Design review: a nanobody against an Ig-like domain-containing protein

The target was an Ig-like domain-containing protein from Mandibulata, possibly a single domain of it: MASILPEFMETVSNKTVPIGREAILSCVVNHLGKHKVAWVKVDTQTILTIHNHVITRNYRITLTHSDHRYWHLHINNVQESDRGYYMCQINTVPMRSVQGYLEVV

The starting nanobody, numbered sequentially and not by an antibody scheme, was: QVQLVESGGGLVQAGGSLRLSCAASGRSISTYAMGWFRQAPGKERESVAAISSSGGSTHYADSVKGRFTISRDNSKNTVYLQMNSLKPEDTAVYYCAALRLYSEEGFYIAQYWGQGTQVTVSS

Modelled complex:
């Protein structure tokens, strides 16, 4: 079966979230096929998730996903340290990514 | 922790050349594949070129093949991007990244990023 190459449908939307609330950052990809998605927190150089696995030890971070298209990073009980850039990467060749900023108020 | 600092960006006329450098500190990059990426406002950050940890394998975006050359000097903990025959569409912030391989997944993840260096190509 021939695969169509993955495509980001949008950048990650910037969010402004009060301390203590939940932030949801979304990565929307069409035609992911056999490719995989990763979330990275750029400022702290931390890999948060690899495909459907949350690998960070930060228990406030969880992942929901559906249809191999929607990849939602949940950051519960937001703290000042969560401020910064979050990048969604896909393992195409060449690698592609989009990022958004989490502002914490 | 790996700190990456890009340099060599600037303003250049179309057809000109620039050489970007990415100096790493904190940890040796000799075990990392390295990449150059670029991002224009409102667009995806895209890979421009990548080089294996040994330097034996390179990969380029179609839009830069034949014009850009990635290289590395592990003894200087530095990665380079030679950019020739520059075009206005090459205008972007250029980022260096160190890629961590998750071998079970076959997935290179760009974990460590520099702050970027602006390249502006005027017509």
């Amino acid at each position: 079966m021939a695969s169509i190459l993955p495509e980001f449908m949008e950048t990650v939307s910037n969010k402004t979230v009060p301390i203590g609330r939940e932030a949801i950052l979304s990565c929307v990809v069409n035609h992911l096929g056999k490719h995989k998605v990763a979330w990275v927190k750029v400022d702290t150089q931390t890999i948060l998730t690899i495909h459907n696995h949350v690998i960070t030890r930060n228990y406030r971070i969880t992942l929901t996903h559906s249809d191999h298209r929607y990849w939602h990073l949940h950051i519960n009980n937001v703290q000042e340290s969560d401020r910064g850039y979050y990048m969604c990467q896909i393992n195409t060749v060449p690698m592609r990514s989009v990022q958004g900023y989490l502002e914490v108020v | 922790q790996v700190q990456l600092v890009e340099s060599g960006g600037g303003l250049v006329q179309a057809g000109g050349s620039l050489r970007l450098s990415c100096a790493a500190s904190g940890r040796s990059i000799s075990t990392y594949a390295m990449g150059w990426f670029r991002q224009a406002p409102g667009k995806e950050r895209e890979s421009v070129a990548a080089i294996s940890s040994s330097g034996g394998s390179t990969h380029y975006a179609d839009s830069v093949k034949g014009r850009f050359t990635i290289s590395r000097d592990n003894s200087k903990n530095t990665v380079y991007l030679q950019m020739n025959s520059l075009k206005p569409e090459d205008t972007a912030v250029y980022y260096c990244a160190a890629l961590r391989l998750y071998s079970e997944e076959g997935f290179y993840i760009a974990q460590y990023w520099g702050q970027g260096t602006q390249v502006t190509v005027s017509s």

All structures and outcomes were computed by a model, and none was measured.

Step 1. Isoleucine 109, in the binder's CDR3 loop, was mutated to phenylalanine. The isoleucine had rested against a hydrophobic patch formed by target Ala38, Ile47 and Ile50. By the model, the variant was far less likely to bind than the starting design, which remained the parent. No reliable pose emerged, so it can only be inferred that the loop, as it stood, did not accommodate the larger ring.

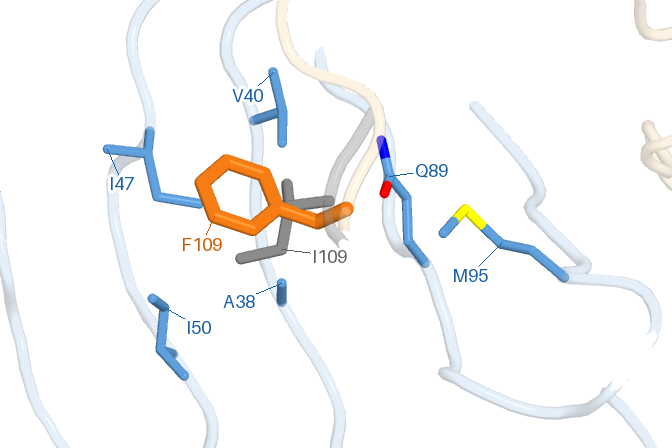
Isoleucine 109 to phenylalanine, with the old side chain in gray, the new one in orange and target residues, including Ala38, Ile47 and Ile50, in blue. In every panel, a dashed line is a polar contact in that particular model; the text follows the consensus of the predictions, so the two can differ.

Step 2. Three CDR3 mutations were made together: tyrosine 102 to phenylalanine, alanine 110 to glycine and glutamine 111 to histidine. Tyr102 had lain against target Ile47, Ile50 and Ile55, and the Ala110 backbone had hydrogen-bonded to target Gln89. Gln111 had touched target Gln45 and Ile47 and hydrogen-bonded to the Gln45 backbone. The modelled interface deteriorated sharply, and the parent was kept. The model could not place the variant with confidence. Glycine may have loosened the loop, or histidine may have missed the glutamine's hydrogen bond, but the effects could not be separated.

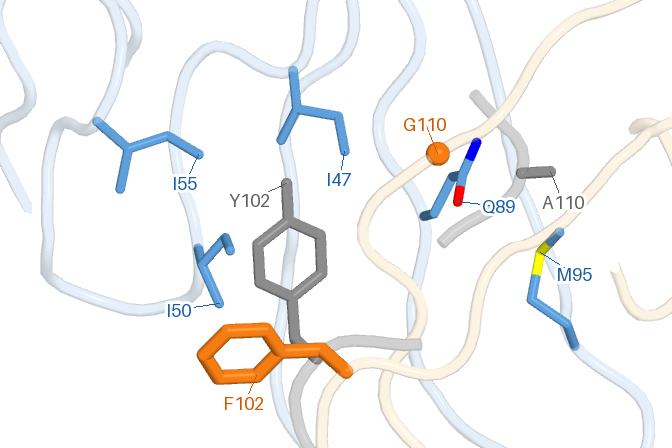
Tyrosine 102 to phenylalanine and alanine 110 to glycine, laid onto the parent's pose near target Ile47, Ile50, Ile55 and Gln89.

Step 3. Histidine 59 to serine in CDR2 was combined with arginine 100 to tryptophan and glutamine 111 to tryptophan in CDR3. His59 had contacted target Val93, Arg100 had grazed target Ile47, and Gln111 had bonded to the backbone of target Gln45. The set was predicted to destabilize the complex greatly and was dropped. With no dependable structure, the cause stayed open, although giving up a hydrogen bond while adding two bulky rings to one loop was a plausible burden.

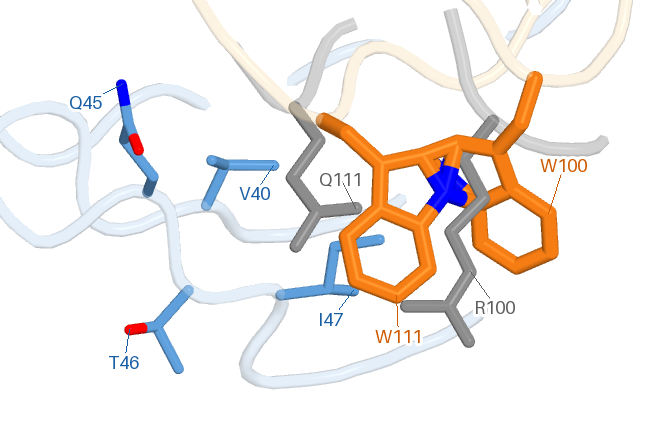
Glutamine 111 to tryptophan and arginine 100 to tryptophan, laid onto the parent's pose beside target Val40, Gln45, Thr46 and Ile47.

Step 4. Leucine 99, a CDR3 residue with no consistent target contact, was changed to glutamine. The modelled interaction became much weaker, so the leucine stayed. The variant had no well-defined pose, and direct contacts did not explain the loss. The leucine may have supported the loop from within the nanobody, a role that a polar amide would fill poorly.

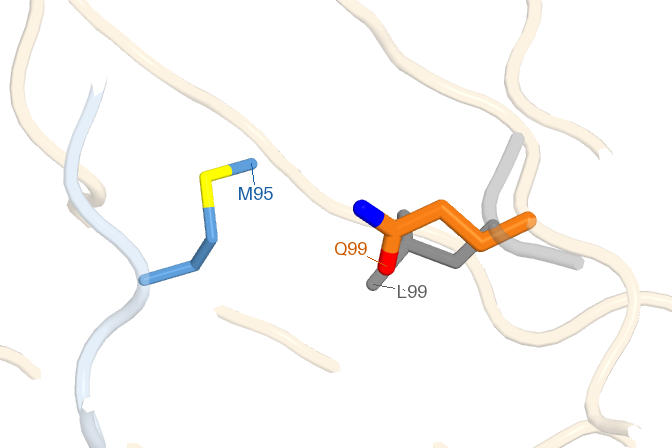
Leucine 99 to glutamine, laid onto the parent's pose, with target Met95.

Step 5. Glutamine 111 in CDR3 was mutated to tyrosine, replacing the side chain that had touched target Gln45 and Ile47 and hydrogen-bonded to the Gln45 backbone. The variant was inferior by the score and was not carried forward. Tyr111 still leaned on Ile47 but had lost both interactions with Gln45. This suggested that nonpolar contact alone could not replace an amide placed to meet the target's main chain.

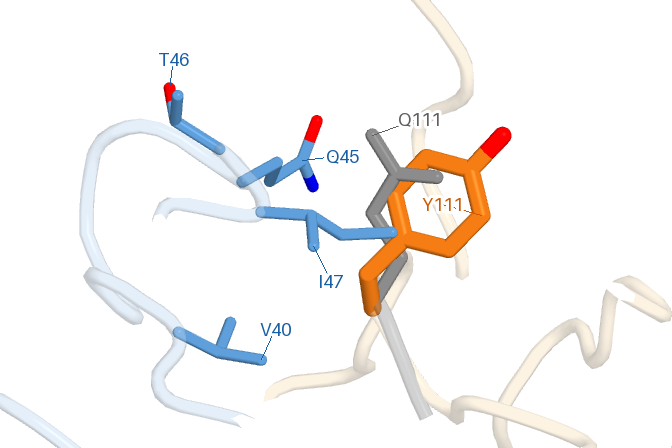
Glutamine 111 to tyrosine, with target Val40, Gln45, Thr46 and Ile47.

Step 6. Tyrosine 112, at the end of CDR3, was changed to arginine. Its ring had lain against target Gln45. The model rated the variant far less likely to bind, and the parent stood. Arg112 only brushed Gln45 and the pose shifted, with binder Tyr108 settling against target Met95 and binder Glu44 leaving target Phe8. A flexible, charged side chain probably could not offer Gln45 the flat surface that the ring had.

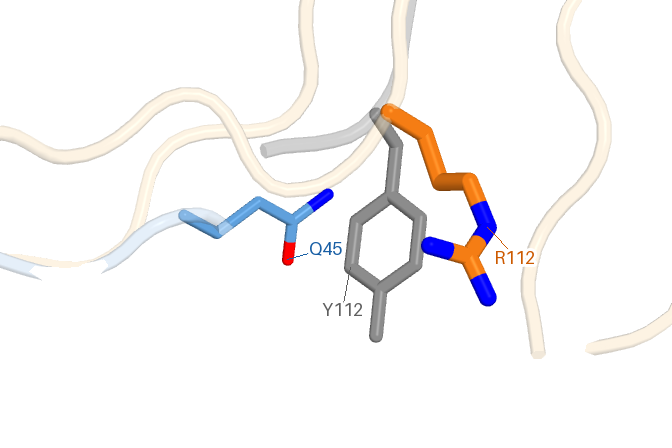
Tyrosine 112 to arginine beside target Gln45, with the parent laid onto the new pose.

Step 7. Binder glutamine 111, the hydrogen-bond partner of the target Gln45 backbone and a neighbour of target Ile47, was mutated to methionine. A large deterioration of the modelled interface followed, and the glutamine was retained. No trustworthy pose was obtained. Methionine is close to glutamine in size, but its side chain cannot donate a hydrogen bond, so this result, like the tyrosine one, pointed to the amide as the useful feature.

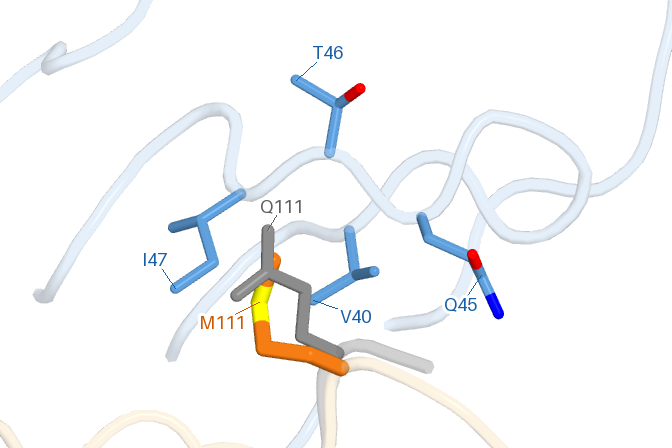
Glutamine 111 to methionine, with target Val40, Gln45, Thr46 and Ile47.

Step 8. This step combined arginine 100 to phenylalanine, isoleucine 109 to threonine and tyrosine 112 to glutamate, all in CDR3. On the target, Arg100 had skimmed Ile47, Ile109 had covered Ala38, Ile47 and Ile50, and Tyr112 had met Gln45. By the score the variant was far inferior, and it was discarded. Its placement was too uncertain to show contacts. A hydroxyl on the hydrophobic patch and the loss of the ring at 112 were both possible causes, though neither was isolated.

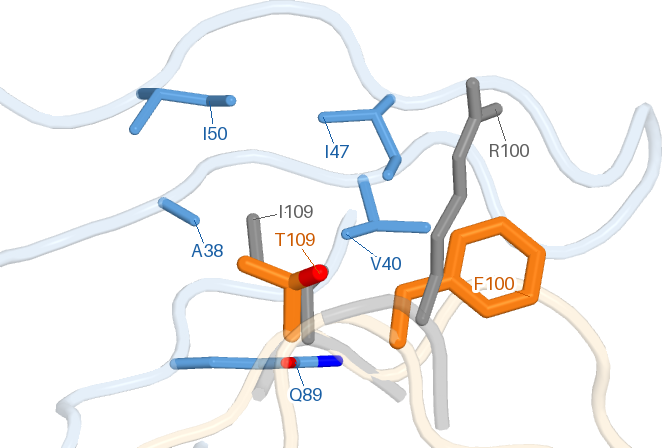
Isoleucine 109 to threonine and arginine 100 to phenylalanine, laid onto the parent's pose near target Ala38, Ile47 and Ile50.

Step 9. Phenylalanine 107 in CDR3 was mutated to tyrosine. The phenylalanine had sat among target Lys36, Val37, Ala38, Ile50, Ile90 and Asn91. The mutation was predicted to stabilize the complex, and this design became the parent. Tyr107 kept Lys36, Ile50 and Asn91 but gave up the others, and the salt bridge from binder Glu105 to target Lys36 disappeared. These losses did not explain the gain. The hydroxyl may have suited a more exposed position beside the polar lysine and asparagine.

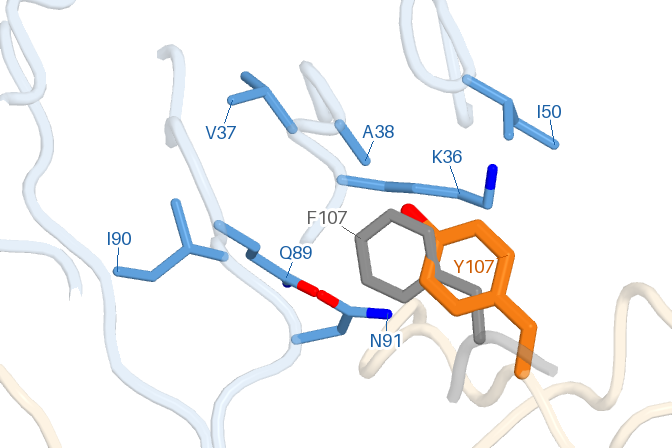
Phenylalanine 107 to tyrosine, among target Lys36, Val37, Ala38, Ile50, Ile90 and Asn91.

Step 10. Leucine 99 to glutamine was tried again, now in the parent carrying Tyr107. The binder's leucine still made no lasting contact with the target. The modelled interaction weakened greatly, and the mutation was left behind. Once more the model found no convincing pose. The same result in two backgrounds supported the inference that Leu99 helped to shape CDR3.

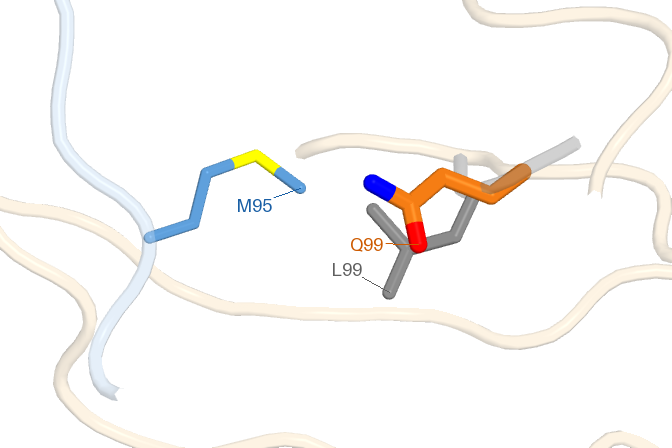
Leucine 99 to glutamine, laid onto the pose of the Tyr107 parent, with target Met95.

Step 11. Tyrosine 108 in CDR3, which had only grazed target Met95, was changed to glycine. The variant was much less likely to bind, by the model, and the parent was unchanged. Gly108 lightly touched target Gln89, Asn91 and Met95, while binder Arg100, Tyr107 and Trp113 gained contacts with target Ile47, Val93 and Met95, respectively. However, framework Arg45 lost its contact with target Met87 and its main-chain hydrogen bond with target Ser97, and binder Tyr102 left Ile47. Glycine probably let the loop rearrange, which in this sequence cost more than it returned.

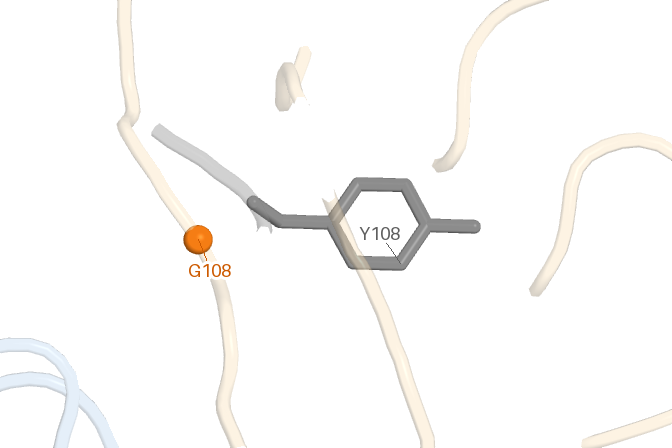
Tyrosine 108 to glycine, with no target residue close enough to be drawn.

Step 12. Arginine 100 to valine, leucine 101 to tyrosine and tyrosine 108 to glycine were made together in CDR3. In the parent, neither Arg100 nor Leu101 had touched the target consistently, and Tyr108 had just reached target Met95. The modelled interface improved, and all three mutations passed into the new parent. In a shifted pose, Tyr101 lay on target Ile47 and Ile50, Val100 brushed Ile47, and Gly108 skimmed target Gln89, Asn91 and Met95. Binder Glu44 exchanged its contact with target Phe8 and its salt bridge to target Arg96 for a hydrogen bond to the backbone of target Gln99. Binder Arg45 gained a backbone hydrogen bond to target Ser97, binder Tyr107 reached target Val93, and binder Val2 lost its bond to target Gln45. Since Gly108 alone had been strongly unfavorable, the gain depended on one or both of its partners. The new ring on the isoleucines was a likely contributor, but it was not tested alone.

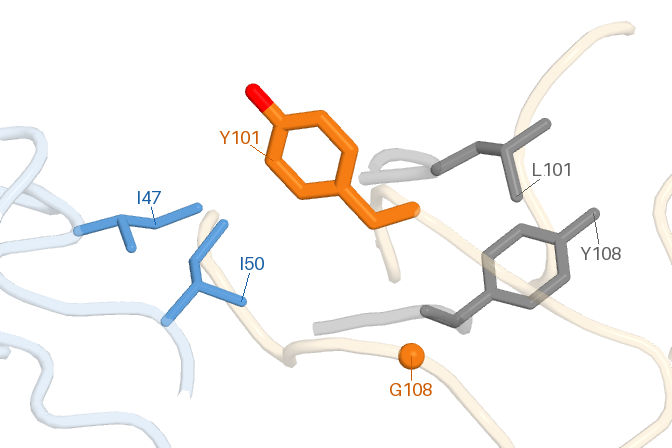
Leucine 101 to tyrosine and tyrosine 108 to glycine, with target Ile47 and Ile50.

Step 13. Binder tyrosine 112, which still rested on target Gln45, was mutated to asparagine. The change was predicted to destabilize the complex severely, so the tyrosine was kept. The model did not settle on a pose. Together with the arginine result, this suggested that the position needed a broad ring, which neither a short amide nor a long charged chain supplied.

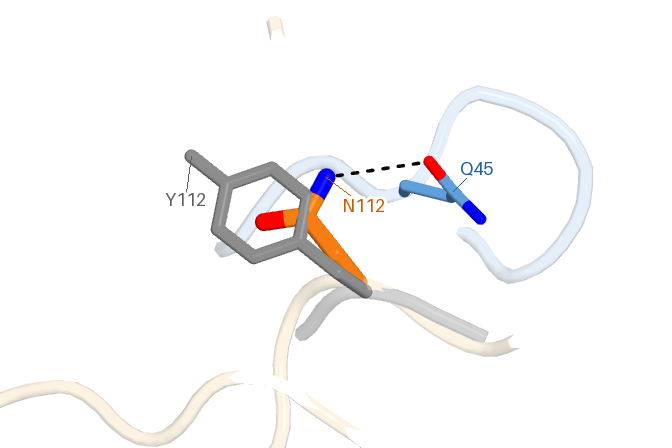
Tyrosine 112 to asparagine, beside target Gln45.

Step 14. Isoleucine 109 to phenylalanine was repeated in the parent carrying Val100, Tyr101, Tyr107 and Gly108. The isoleucine had still been touching target Ala38, Ile47 and Ile50. The modelled interaction got stronger, and the variant became the parent. Phe109 lay against target Lys36, Val37, Ala38, Gln89, Ile90 and Asn91, much of the site that binder Phe107 had originally filled. Binder Tyr101 extended to target Ile55, while Tyr107 lost contact with target Pro94 and Met95. The contrast with step 1 suggested that the intervening mutations had freed this site for a ring at 109, with Tyr101 covering the isoleucines it left.

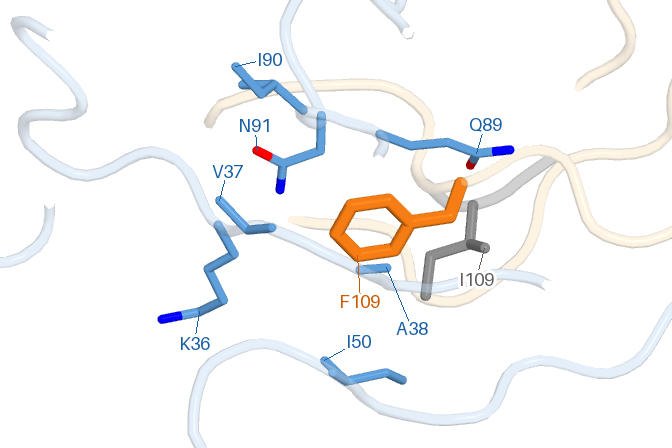
Isoleucine 109 to phenylalanine, among target Lys36, Val37, Ala38, Gln89, Ile90 and Asn91.

Step 15. Glutamate 105 to aspartate was combined with two CDR3 reversions, glycine 108 to tyrosine and phenylalanine 109 to isoleucine. Glu105 had contacted target Lys34 and His35, Gly108 had brushed target Asn91 and Met95, and Phe109 had filled the site around target Val37 and Ile90. The result was far inferior by the score and was not adopted. Asp105 moved to target Ile50, Tyr108 found no stable partner, and Ile109 returned to target Ala38, Ile47 and Ile50. The pose shifted, restoring the starting contacts of binder Val2 and Glu44, but Glu44 lost its bond to target Gln99, His59 left target Val93 and Tyr101 left target Ile47. Removing the ring at 109 probably contributed, given step 14, although the other mutations may also have mattered.

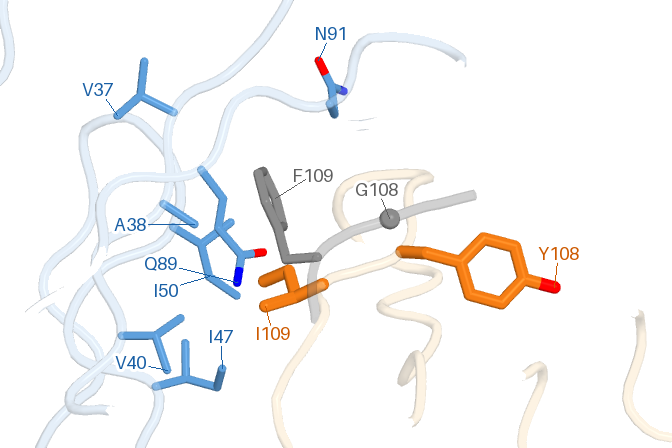
Phenylalanine 109 to isoleucine and glycine 108 to tyrosine, with target Val37, Ala38, Ile47, Ile50, Gln89 and Asn91.

Step 16. Phenylalanine 109 to leucine, alanine 110 to lysine and tyrosine 112 to glutamine were introduced together in CDR3. Phe109 had spanned target Lys36 to Ala38 and Gln89 to Asn91, the Ala110 backbone had bonded to Gln89, and Tyr112 had lain on target Gln45. The modelled interface deteriorated greatly, and the parent was retained. There was no credible pose to inspect. Losing two aromatic rings was a likely cost, and the lysine may have crowded the loop, but no single mutation could be blamed.

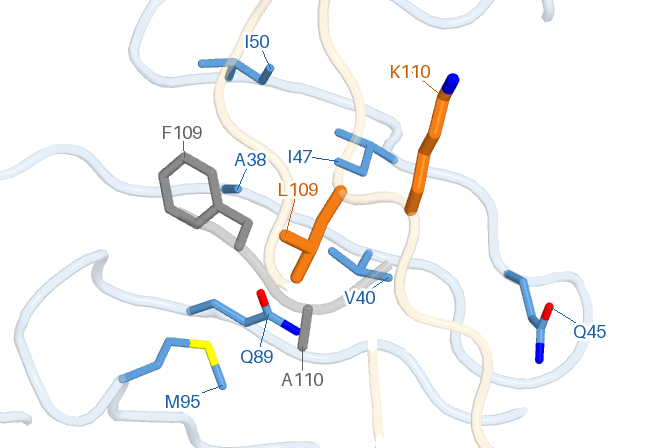
Phenylalanine 109 to leucine and alanine 110 to lysine, laid onto the parent's pose near target Ala38, Ile47, Ile50 and Gln89.

The best design overall came from step 14 and was, by the model, far more likely to bind than the starting nanobody. It carried arginine 100 to valine, leucine 101 to tyrosine, phenylalanine 107 to tyrosine, tyrosine 108 to glycine and isoleucine 109 to phenylalanine.

Its sequence was: QVQLVESGGGLVQAGGSLRLSCAASGRSISTYAMGWFRQAPGKERESVAAISSSGGSTHYADSVKGRFTISRDNSKNTVYLQMNSLKPEDTAVYYCAALVYYSEEGYGFAQYWGQGTQVTVSS

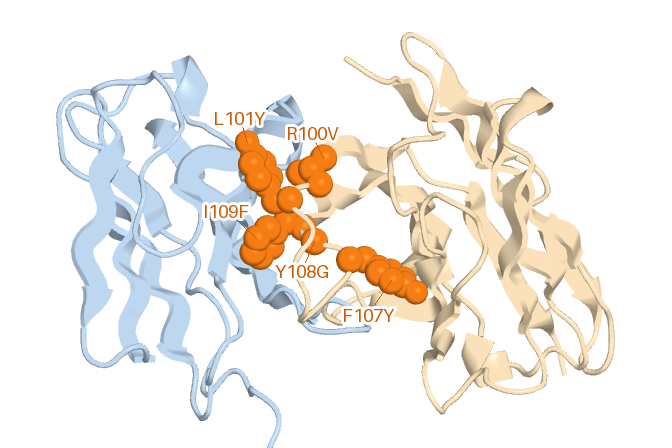
The whole final complex, with the target in pale blue, the binder in pale orange and the side chains that differ from the start as orange spheres.

Against this target, the predictions favored aromatic CDR3 side chains on two neighbouring surfaces: Tyr101 over target Ile47, Ile50 and Ile55, and Phe109 between target Lys36 to Ala38 and Gln89 to Asn91. They also favored the Gln111 amide at the backbone of target Gln45 and the Tyr112 ring against that same residue. Binder Ser103 and the Ala110 backbone added hydrogen bonds to target Asn91 and Gln89, respectively. Outside CDR3, binder Phe37, Ser47 and His59 met the target loop from Val93 to Met95, Arg45 and Trp113 met target Met87, and Glu44 met target Val98 and Gln99, although none of these supporting positions was tested alone.

The predictions disfavored a polar glutamine in place of Leu99, loss of the amide at 111 and non-aromatic replacements at 112. Gly108 and Phe109 were each strongly unfavorable when first tried alone, so the model favored them only within the remodelled loop that also carried Val100, Tyr101 and Tyr107.